Client: A proline sits at the start of a helix, near a strand rich in charged residues, in my target, 30S ribosomal protein S6 from Xanthomonadaceae. What would a nanobody need to bind there?

The target sequence is: MANYQIALFTFTLSGDRSIGPTALTELWMRACGTSDVGVDRKESHREGRPVYTLYASRNLADLQGVETRLRTLLESAHLNASISPVYR

My starting nanobody is: EVQLVESGGGLVQPGGSLRLSCAASGRITSDNSMAWYRQAPGKGRELVAGILFGGRLVYADSVKGRFTISRDNAKNTLYLQMNSLRPEDTAVYYCVARKGWRVFNHEVNEDDFDYWGQGTLVTVSS

Predicted starting complex, target first:
């Protein structure tokens, strides 16, 4: 098990769409090419959209490729996502 | 809206036990992470124990083997069983909840929790 994970991306989904924890974990594992990942969702108190955060090792290789696969996988799942990289 | 009300604090001798309860009102489901934090006099707040997505449990190293966190979803209540209490466990204990879920390992920060109870005082003294 990885001893240290950092946030790499956050995203929100348009409309009433959502993705569950199991499905998001599987999608993110495929984007990263590793099972050493984490995901979370923080729901809004009010009218804001839930925010999803994607975690992996600080040493994850090829972050551009990971981001490209992430966008492709979300699109293939019919999820219109606004994705923001987290620079850390 | 969610309200969290702690109970069960009090004065206890070293080696004793207490059970804290946290009644949650509003819409909190088993997918929402809940935890206990504590703040000792003159110190910052620290995570004591948490229940994350899928029932995954986390404990501070200082309480492992002595404290047990549990949750009764039917009663919407979080518990902390504290055994073998020590003077350094003296603190105000806070029940906290996140409106959302977390699946895997990363550091749990107090900013991850949206709702905080008012706290219940635990004093361990002879």
């Amino acid at each position: 098990m990885a001893n240290y994970q950092i946030a790499l991306f956050t995203f929100t989904l348009s409309g009433d769409r959502s993705i569950g924890p199991t499905a998001l974990t599987e999608l993110w594992m495929r984007a990263c090419g590793t099972s050493d990942v984490g995901v979370d969702r923080k729901e809004s108190h009010r009218e804001g959209r839930p925010v999803y955060t994607l975690y992996a090792s600080r040493n994850l290789a090829d972050l551009q490729g990971v981001e490209t696969r992430l966008r492709t996988l979300l699109e293939s799942a019919h999820l219109n996502a606004s994705i923001s990289p987290v620079y850390r | 809206e969610v309200q969290l009300v702690e109970s069960g604090g009090g004065l206890v001798q070293p080696g004793g036990s207490l059970r804290l309860s946290c009644a949650a009102s509003g819409r909190i489901t088993s997918d929402n992470s809940m935890a206990w934090y504590r703040q000792a006099p003159g110190k910052g707040r620290e995570l004591v124990a948490g229940i994350l997505f899928g029932g995954r449990l986390v404990y501070a190293d200082s309480v492992k083997g002595r404290f047990t966190i549990s949750r009764d979803n039917a009663k919407n209540t979080l518990y902390l069983q504290m055994n073998s209490l020590r003077p350094e466990d003296t603190a105000v204990y806070y029940c906290v909840a996140r409106k959302g879920w977390r699946v895997f390992n990363h550091e749990v920060n107090e900013d991850d929790f949206d709702y905080w109870g008012q706290g219940t005082l635990v004093t361990v003294s002879s």

Consultant: We can compare each design with the template, meaning the best design so far. Every structure and binding effect here is computed, not measured. Numbering runs sequentially along each chain, without an antibody scheme.

Client: The starting nanobody has no reliable predicted placement, so the contacts of its F53, in CDR2, are unknown. Should I prioritize F53E when choosing which binders to make?

Consultant: Yes, predicted binding rises. The nanobody now takes a defined position, with its E53 against target P21. No salt bridge appears for E53, so perhaps a flexible polar side chain simply fits there better than a bulky ring. This design becomes the template.

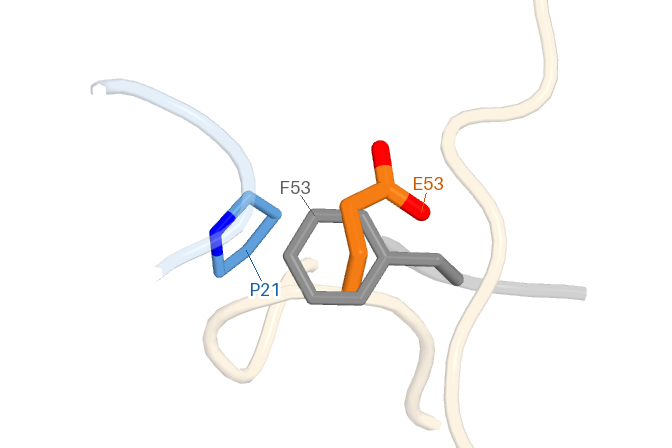
F53E beside target P21, with the old side chain gray, the new one orange and the target blue. In every panel, a dashed line is a polar contact in that particular model; some don't hold up in repeat predictions, and the text doesn't count them.

Client: In CDR3, binder V103 rests on target P21 and V39, and its backbone hydrogen-bonds to that of V39. Is V103F worth synthesizing for tighter binding?

Consultant: No, it is predicted to bind worse, and its placement becomes uncertain. A phenyl ring may be too large to let the two backbones pair.

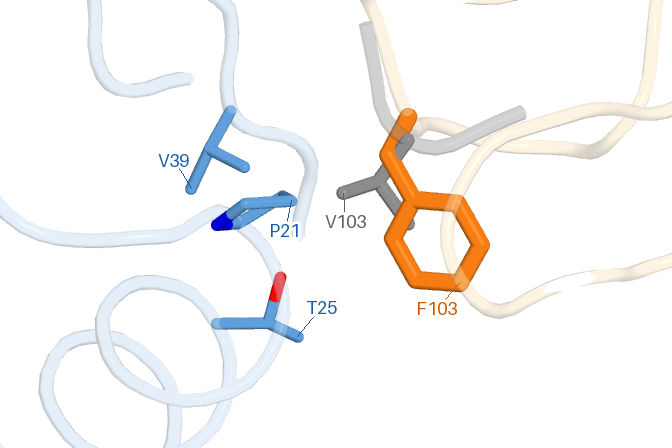
V103F with target P21, T25 and V39.

Client: One design combines E53T, R98E, V103E and D114E. Binder E53 touches target P21, and V103 touches P21 and V39. Binder R98 forms a salt bridge with target D40 while lying near positive K42, which pairs with binder D114. Would ordering this give me a better binder?

Consultant: No, a far worse one in the prediction, with no dependable pose. Glutamate at 98 could repel target D40, and at 103 it puts charge on a nonpolar patch, but the effects can't be separated.

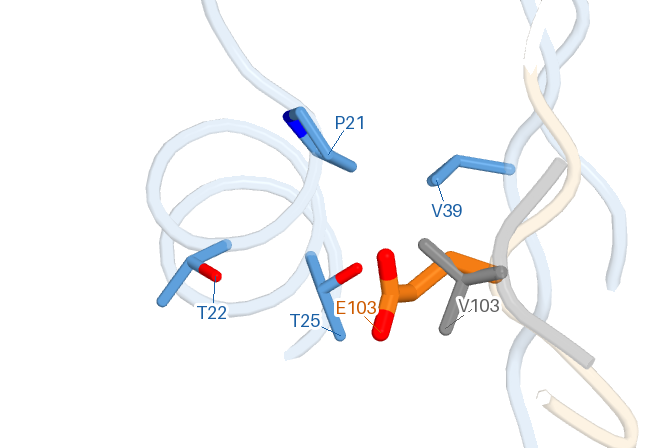
V103E with target P21, T22, T25 and V39.

Client: Binder N32, in CDR1, makes no consistent contact with the target. Characterise the binding outcome of N32Y.

Consultant: Predicted binding is impaired, and the complex is no longer well defined. The contacts don't explain this result.

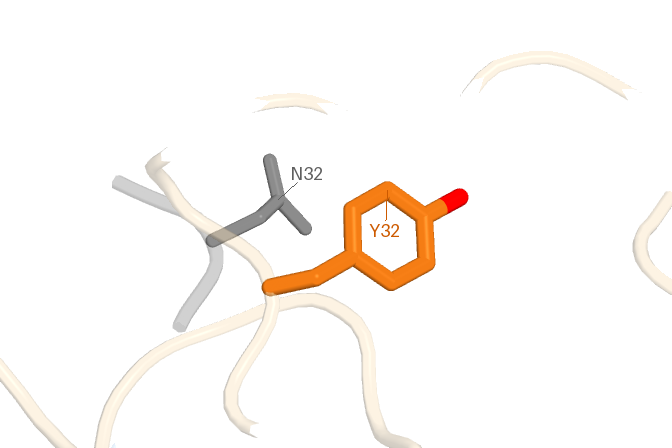
N32Y, with no target residue near enough to draw.

Client: Binder G100, in CDR3, only grazes target R41. Is G100E something I'd regret ordering?

Consultant: Probably; modelled binding gets much worse, with no clear docking position. In this template, the loop may need glycine's flexibility or lack a good place for the glutamate.

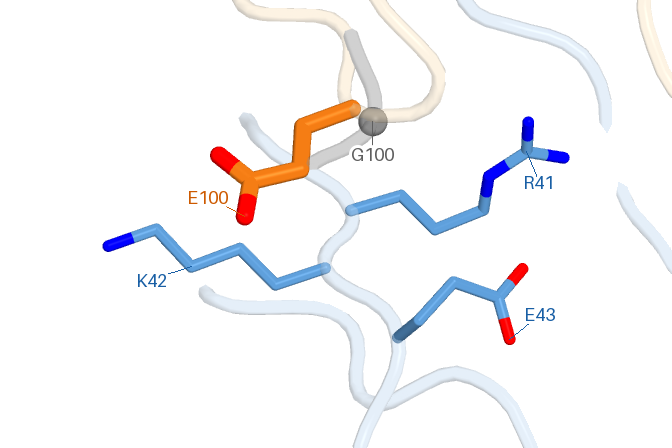
G100E with target R41, K42 and E43.

Client: Further along CDR3, R102 lies against target D40. Should I prioritize R102Y?

Consultant: No, deprioritize it; predicted binding falls sharply and no settled pose emerges. Arginine's positive charge plausibly suits the acidic D40 even without a salt bridge, whereas tyrosine is neutral and stiffer.

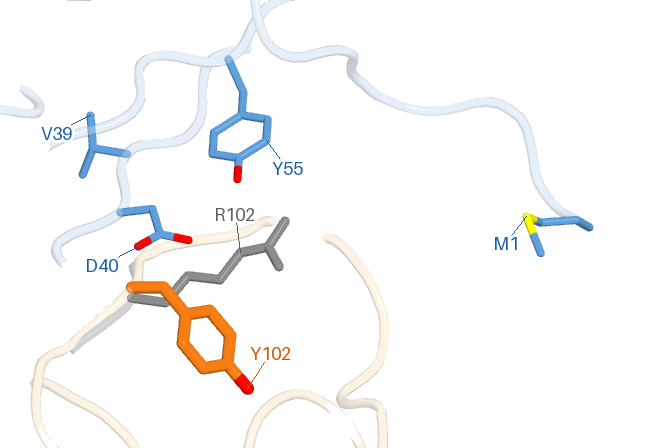
R102Y with target M1, V39, D40 and Y55.

Client: R102G removes that same side chain from beside target D40. Is this variant worth synthesizing?

Consultant: No, it is expected to bind far worse, and it can't be placed reliably. Since both a ring and no side chain do poorly, I infer that arginine's reach or charge matters.

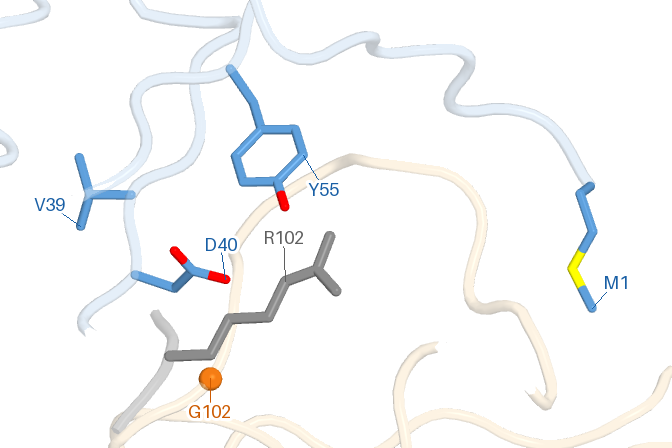
R102G with target M1, V39, D40 and Y55.

Client: Binder W101, in CDR3, contacts target G20, P21, V39, D40, R41 and Y52, and pairs its backbone with that of R41. Would ordering W101E give me a better binder?

Consultant: No, the prediction is a much worse binder with no defined pose. Tryptophan's broad ring spans the helix start and the strand. Glutamate probably can't cover that surface, and it brings negative charge near target D40.

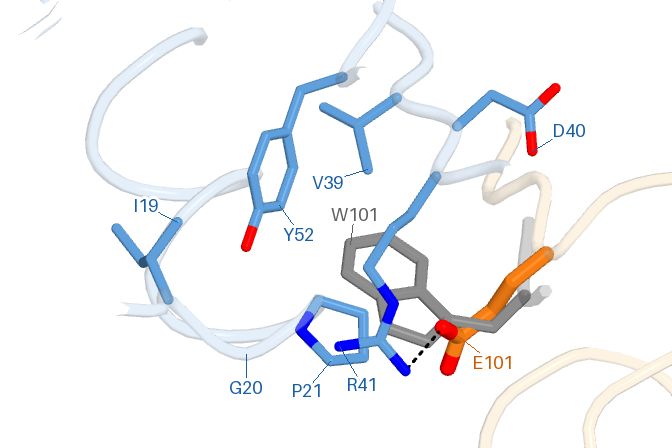
W101E with target G20, P21, V39, D40, R41 and Y52.

Client: Take G54R, G100D, H106F and E107K together. In CDR2, G54 brushes target P21. In CDR3, G100 brushes target R41, H106 lightly meets target A2 and N3, and E107 has no stable partner. How would you characterise the outcome?

Consultant: Computed binding is impaired, and the placement is unresolved. Losing two glycines may restrict the loops, though no single replacement can be blamed.

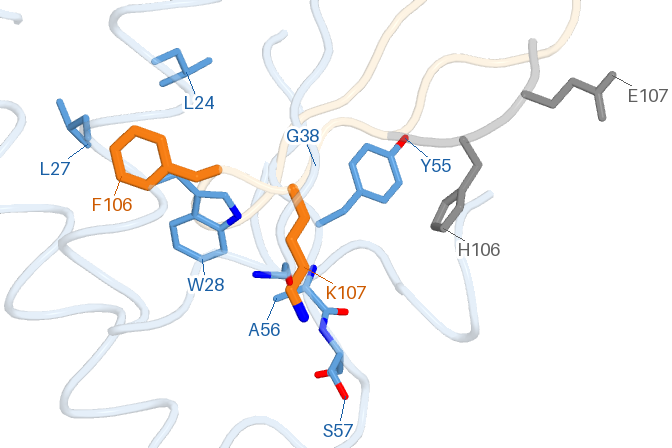
H106F and E107K laid onto the template's pose, with target residues including L24, W28, D36 and Y55.

Client: Another design has R98G, W101A, V103I and N105R, all in CDR3. Binder R98 pairs with target D40, W101 and V103 cover target P21 and V39, and N105 skims target Q5 and V37. Would I regret ordering it?

Consultant: Probably; predicted binding gets far worse, leaving no trustworthy pose. Losing the tryptophan ring and a salt bridge is a plausible cause, but these replacements aren't isolated here.

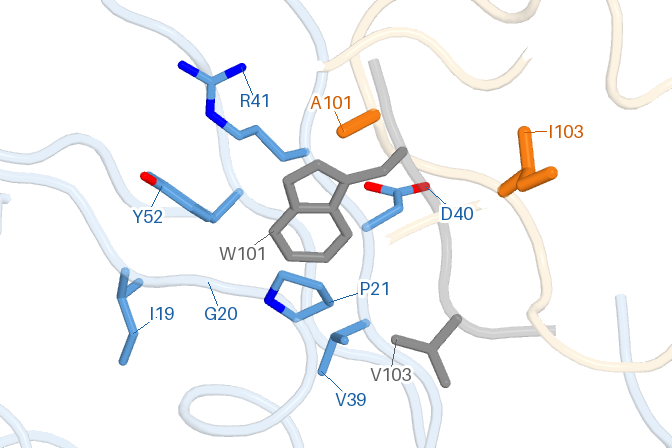
W101A and V103I laid onto the template's pose, with target P21, V39, R41 and Y52.

Client: Binder D31, in CDR1, forms a salt bridge with target R41. Should I prioritize D31Y?

Consultant: No, modelled binding falls and the docking becomes uncertain. Tyrosine can't supply the negative charge that likely makes aspartate a good partner for that arginine.

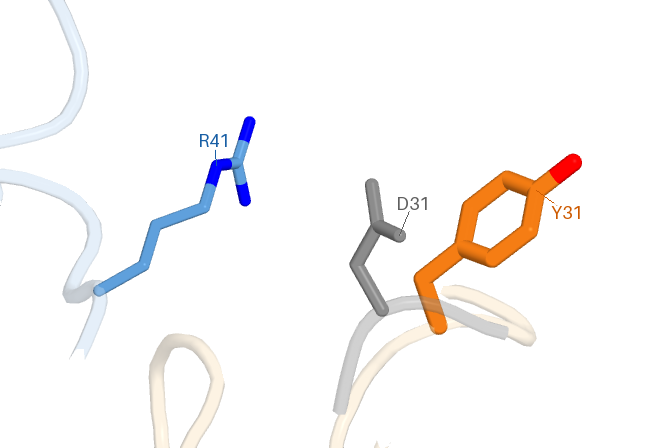
D31Y laid onto the template's pose, with target R41.

Client: Binder K99, in CDR3, lies against target K42 and H45, hydrogen-bonds to H45, and pairs backbones with target E43. Is K99H worth synthesizing?

Consultant: No, it is predicted to bind worse, without a clear pose. Histidine is shorter and mostly neutral, so it may not lie along this stretch as lysine does.

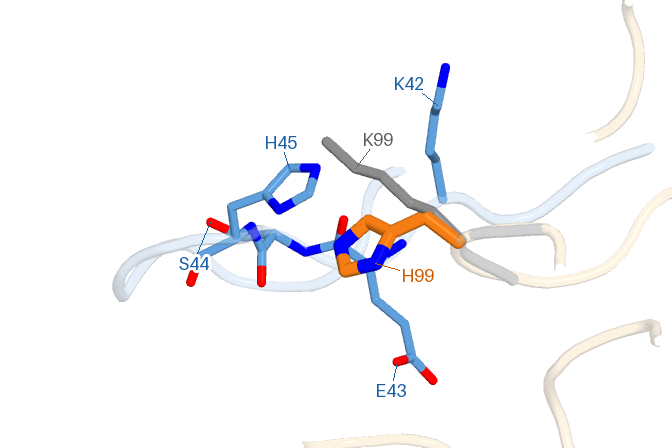
K99H with target K42, E43, S44 and H45.

Client: Consider E53Y, G100E, R102I and V103L. In the template, those binder positions meet target P21, R41 (faintly), D40, and P21 with V39, respectively. Would ordering this give me a better binder?

Consultant: No, a far worse one by computation, with no reliable placement. G100E alone and other replacements of R102 already do badly in this template, so either could contribute. The shares of E53Y and V103L are unknown.

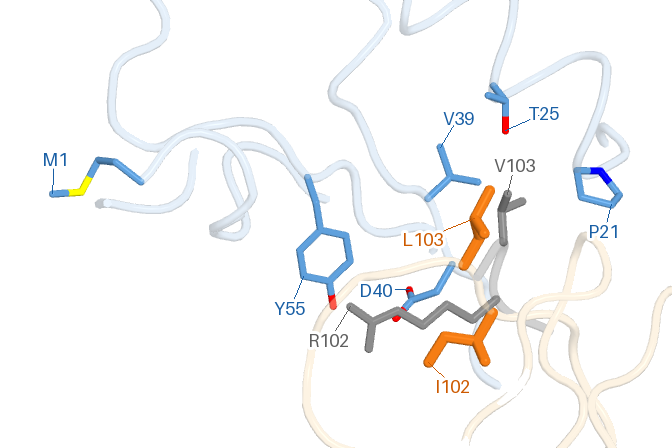
V103L and R102I with target P21, T25, V39 and D40.

Client: Binder H106 makes only glancing contact with target A2 and N3. Characterise the outcome of H106I.

Consultant: Binding is predicted to be impaired, and the pose is indeterminate. Such faint contacts explain little, though a side chain branched near the backbone might constrain the loop.

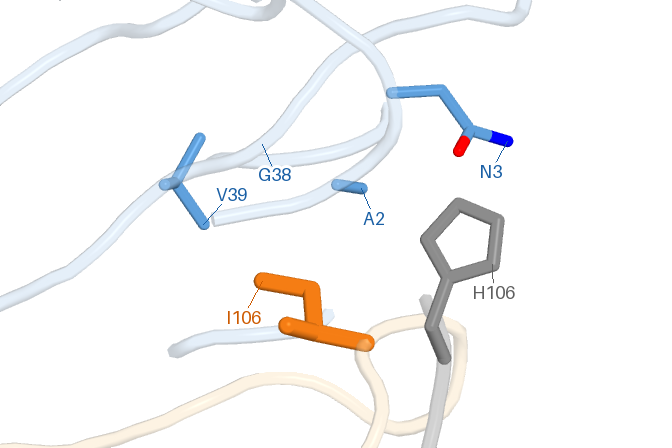
H106I laid onto the template's pose, with target A2, N3, G38 and V39.

Client: W101I puts an aliphatic side chain where the binder's tryptophan spans target P21, V39, R41 and Y52. Is it something I'd regret ordering?

Consultant: Probably; expected binding gets much worse, and no convincing complex forms in the model. Taken with W101E, this suggests that the site needs the ring's size and flat shape, and that hydrophobicity alone is not enough.

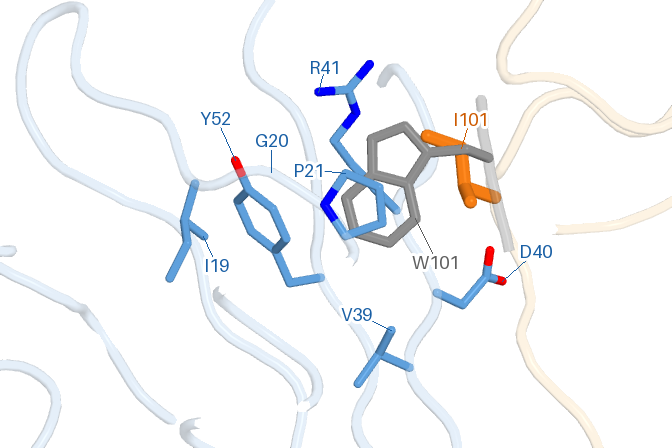
W101I with target G20, P21, V39, D40, R41 and Y52.

Client: Here are S33A in CDR1 and G100E, F104A and H106G in CDR3. Binder S33 and F104 have no lasting target contact, G100 grazes target R41, and H106 grazes target A2 and N3. Should I prioritize this design?

Consultant: Yes, prioritize it; predicted binding rises greatly, and it becomes the template with all four replacements.

The pose shifts. Binder E100 now rests on target K42 and E43 and hydrogen-bonds to the E43 backbone. Binder G106 pairs backbones with target V37, which A104 touches lightly, while A33 still has no steady contact. Elsewhere, binder D31 gains a backbone hydrogen bond to target S18, and E53 moves from target P21 to I19 and G20. Binder R98 loses its salt bridge with target D40, but also escapes the like charge of K42.

G100E alone is strongly unfavorable in the earlier template, so context matters. Smaller residues at 104 and 106 may let CDR3 settle along the strand and bring the glutamate beside positive K42, but no replacement earns the credit individually.

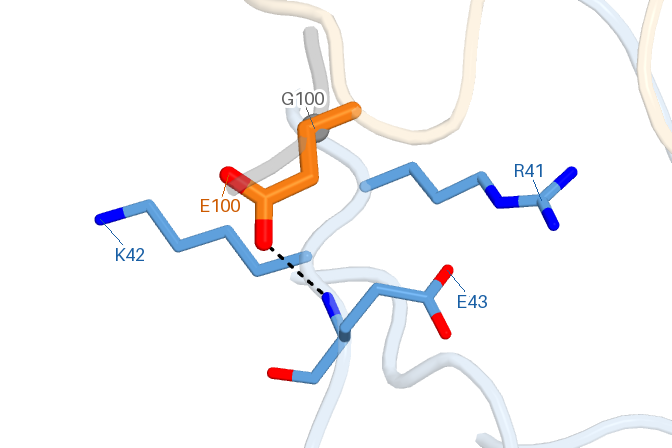
G100E with target R41, K42 and E43.

Client: On that template come G54S, R98K, N105I and G106I. Binder G54 has a backbone hydrogen bond to target S18, R98 rests on target P21, and both N105 and G106 bond to the backbone of target V37. Is this variant worth synthesizing?

Consultant: No, it is predicted to bind far worse and loses its defined pose. Adjacent isoleucines may distort the segment that pairs with V37, although the other replacements could also matter.

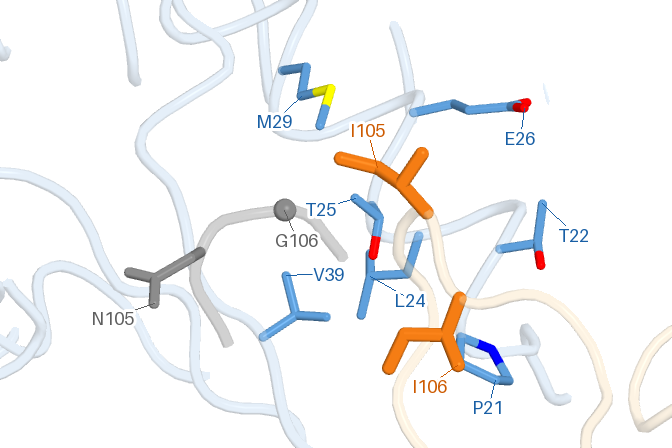
N105I and G106I laid onto the template's pose, with target P21, T25, M29 and V39.

Client: G106D alone changes the binder glycine that bonds to target V37. Would ordering it give me a better binder than I have now?

Consultant: No, a much worse one is predicted, with no secure placement. The close backbone approach probably depends on glycine's small size or flexibility, and the added charge may cost something too.

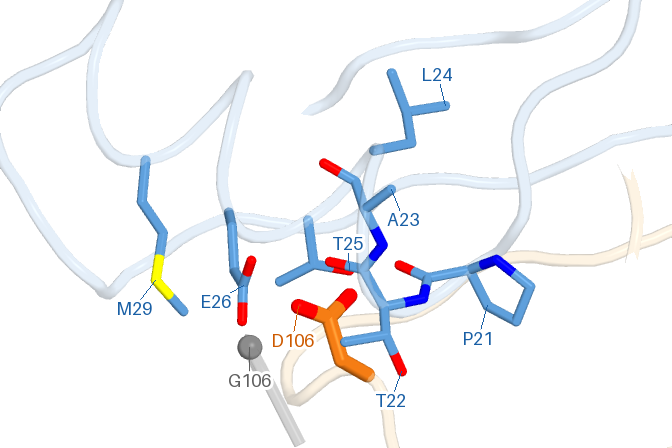
G106D laid onto the template's pose, with target T22, T25, E26 and M29.

Client: Binder V103 still sits on target P21 and V39, its backbone bonded to V39. Characterise the binding outcome of V103I.

Consultant: Modelled binding is impaired, so valine stays. Isoleucine keeps the same partners and the hydrogen bond, so lost contacts don't explain the drop. Together with V103F, it suggests a space that suits valine and nothing larger.

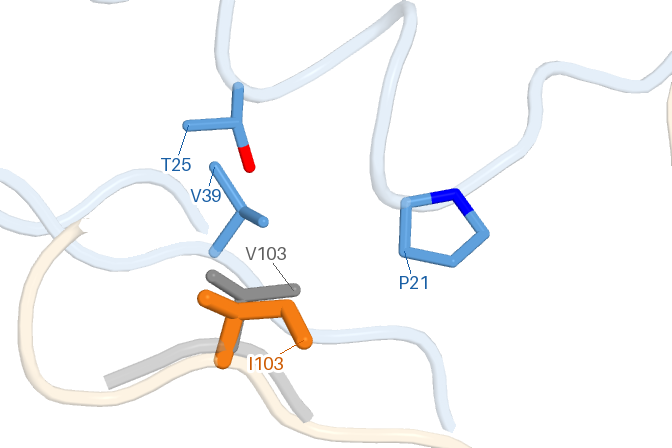
V103I with target P21, T25 and V39.

Client: Which design is best overall?

Consultant: The one carrying S33A, F53E, G100E, F104A and H106G. It is predicted to bind far better than the start, though confidence in its modelled interface is only moderate.

Its sequence is: EVQLVESGGGLVQPGGSLRLSCAASGRITSDNAMAWYRQAPGKGRELVAGILEGGRLVYADSVKGRFTISRDNAKNTLYLQMNSLRPEDTAVYYCVARKEWRVANGEVNEDDFDYWGQGTLVTVSS

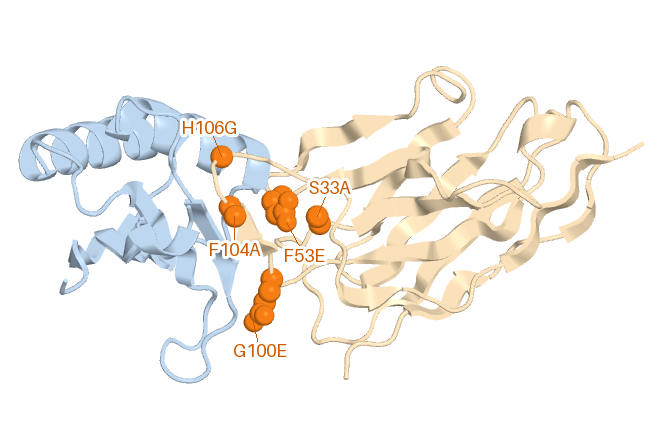
The whole final complex, with the target pale blue, the binder pale orange and side chains that differ from the start as orange spheres.

Client: So what does this target want from a binder?

Consultant: The predictions favor a CDR3 that runs along the target from V37 to E43, pairing backbone to backbone: binder W101 with target R41, V103 with V39, and N105 and G106 with V37. For side chains, they favor tryptophan at 101 to span target P21, V39 and Y52, arginine at 102 beside target D40, compact valine at 103, and glycine at 106. Glutamate at 100, beside target K42, is favored only in the company of A33, A104 and G106.

Around that core, they prefer aspartate to tyrosine at binder position 31, glutamate to phenylalanine at 53, and lysine to histidine at 99, though those comparisons predate the shift in pose. In the best design, binder D31, E53 and G54 meet the target loop around S18. Binder R98, V108 and E110 meet the helix at P21, T22 and T25, but none of those three is varied alone.

The predictions argue against shrinking binder W101, replacing R102, enlarging V103 or giving G106 a side chain. They also caution against discarding a replacement after judging it in only one loop context.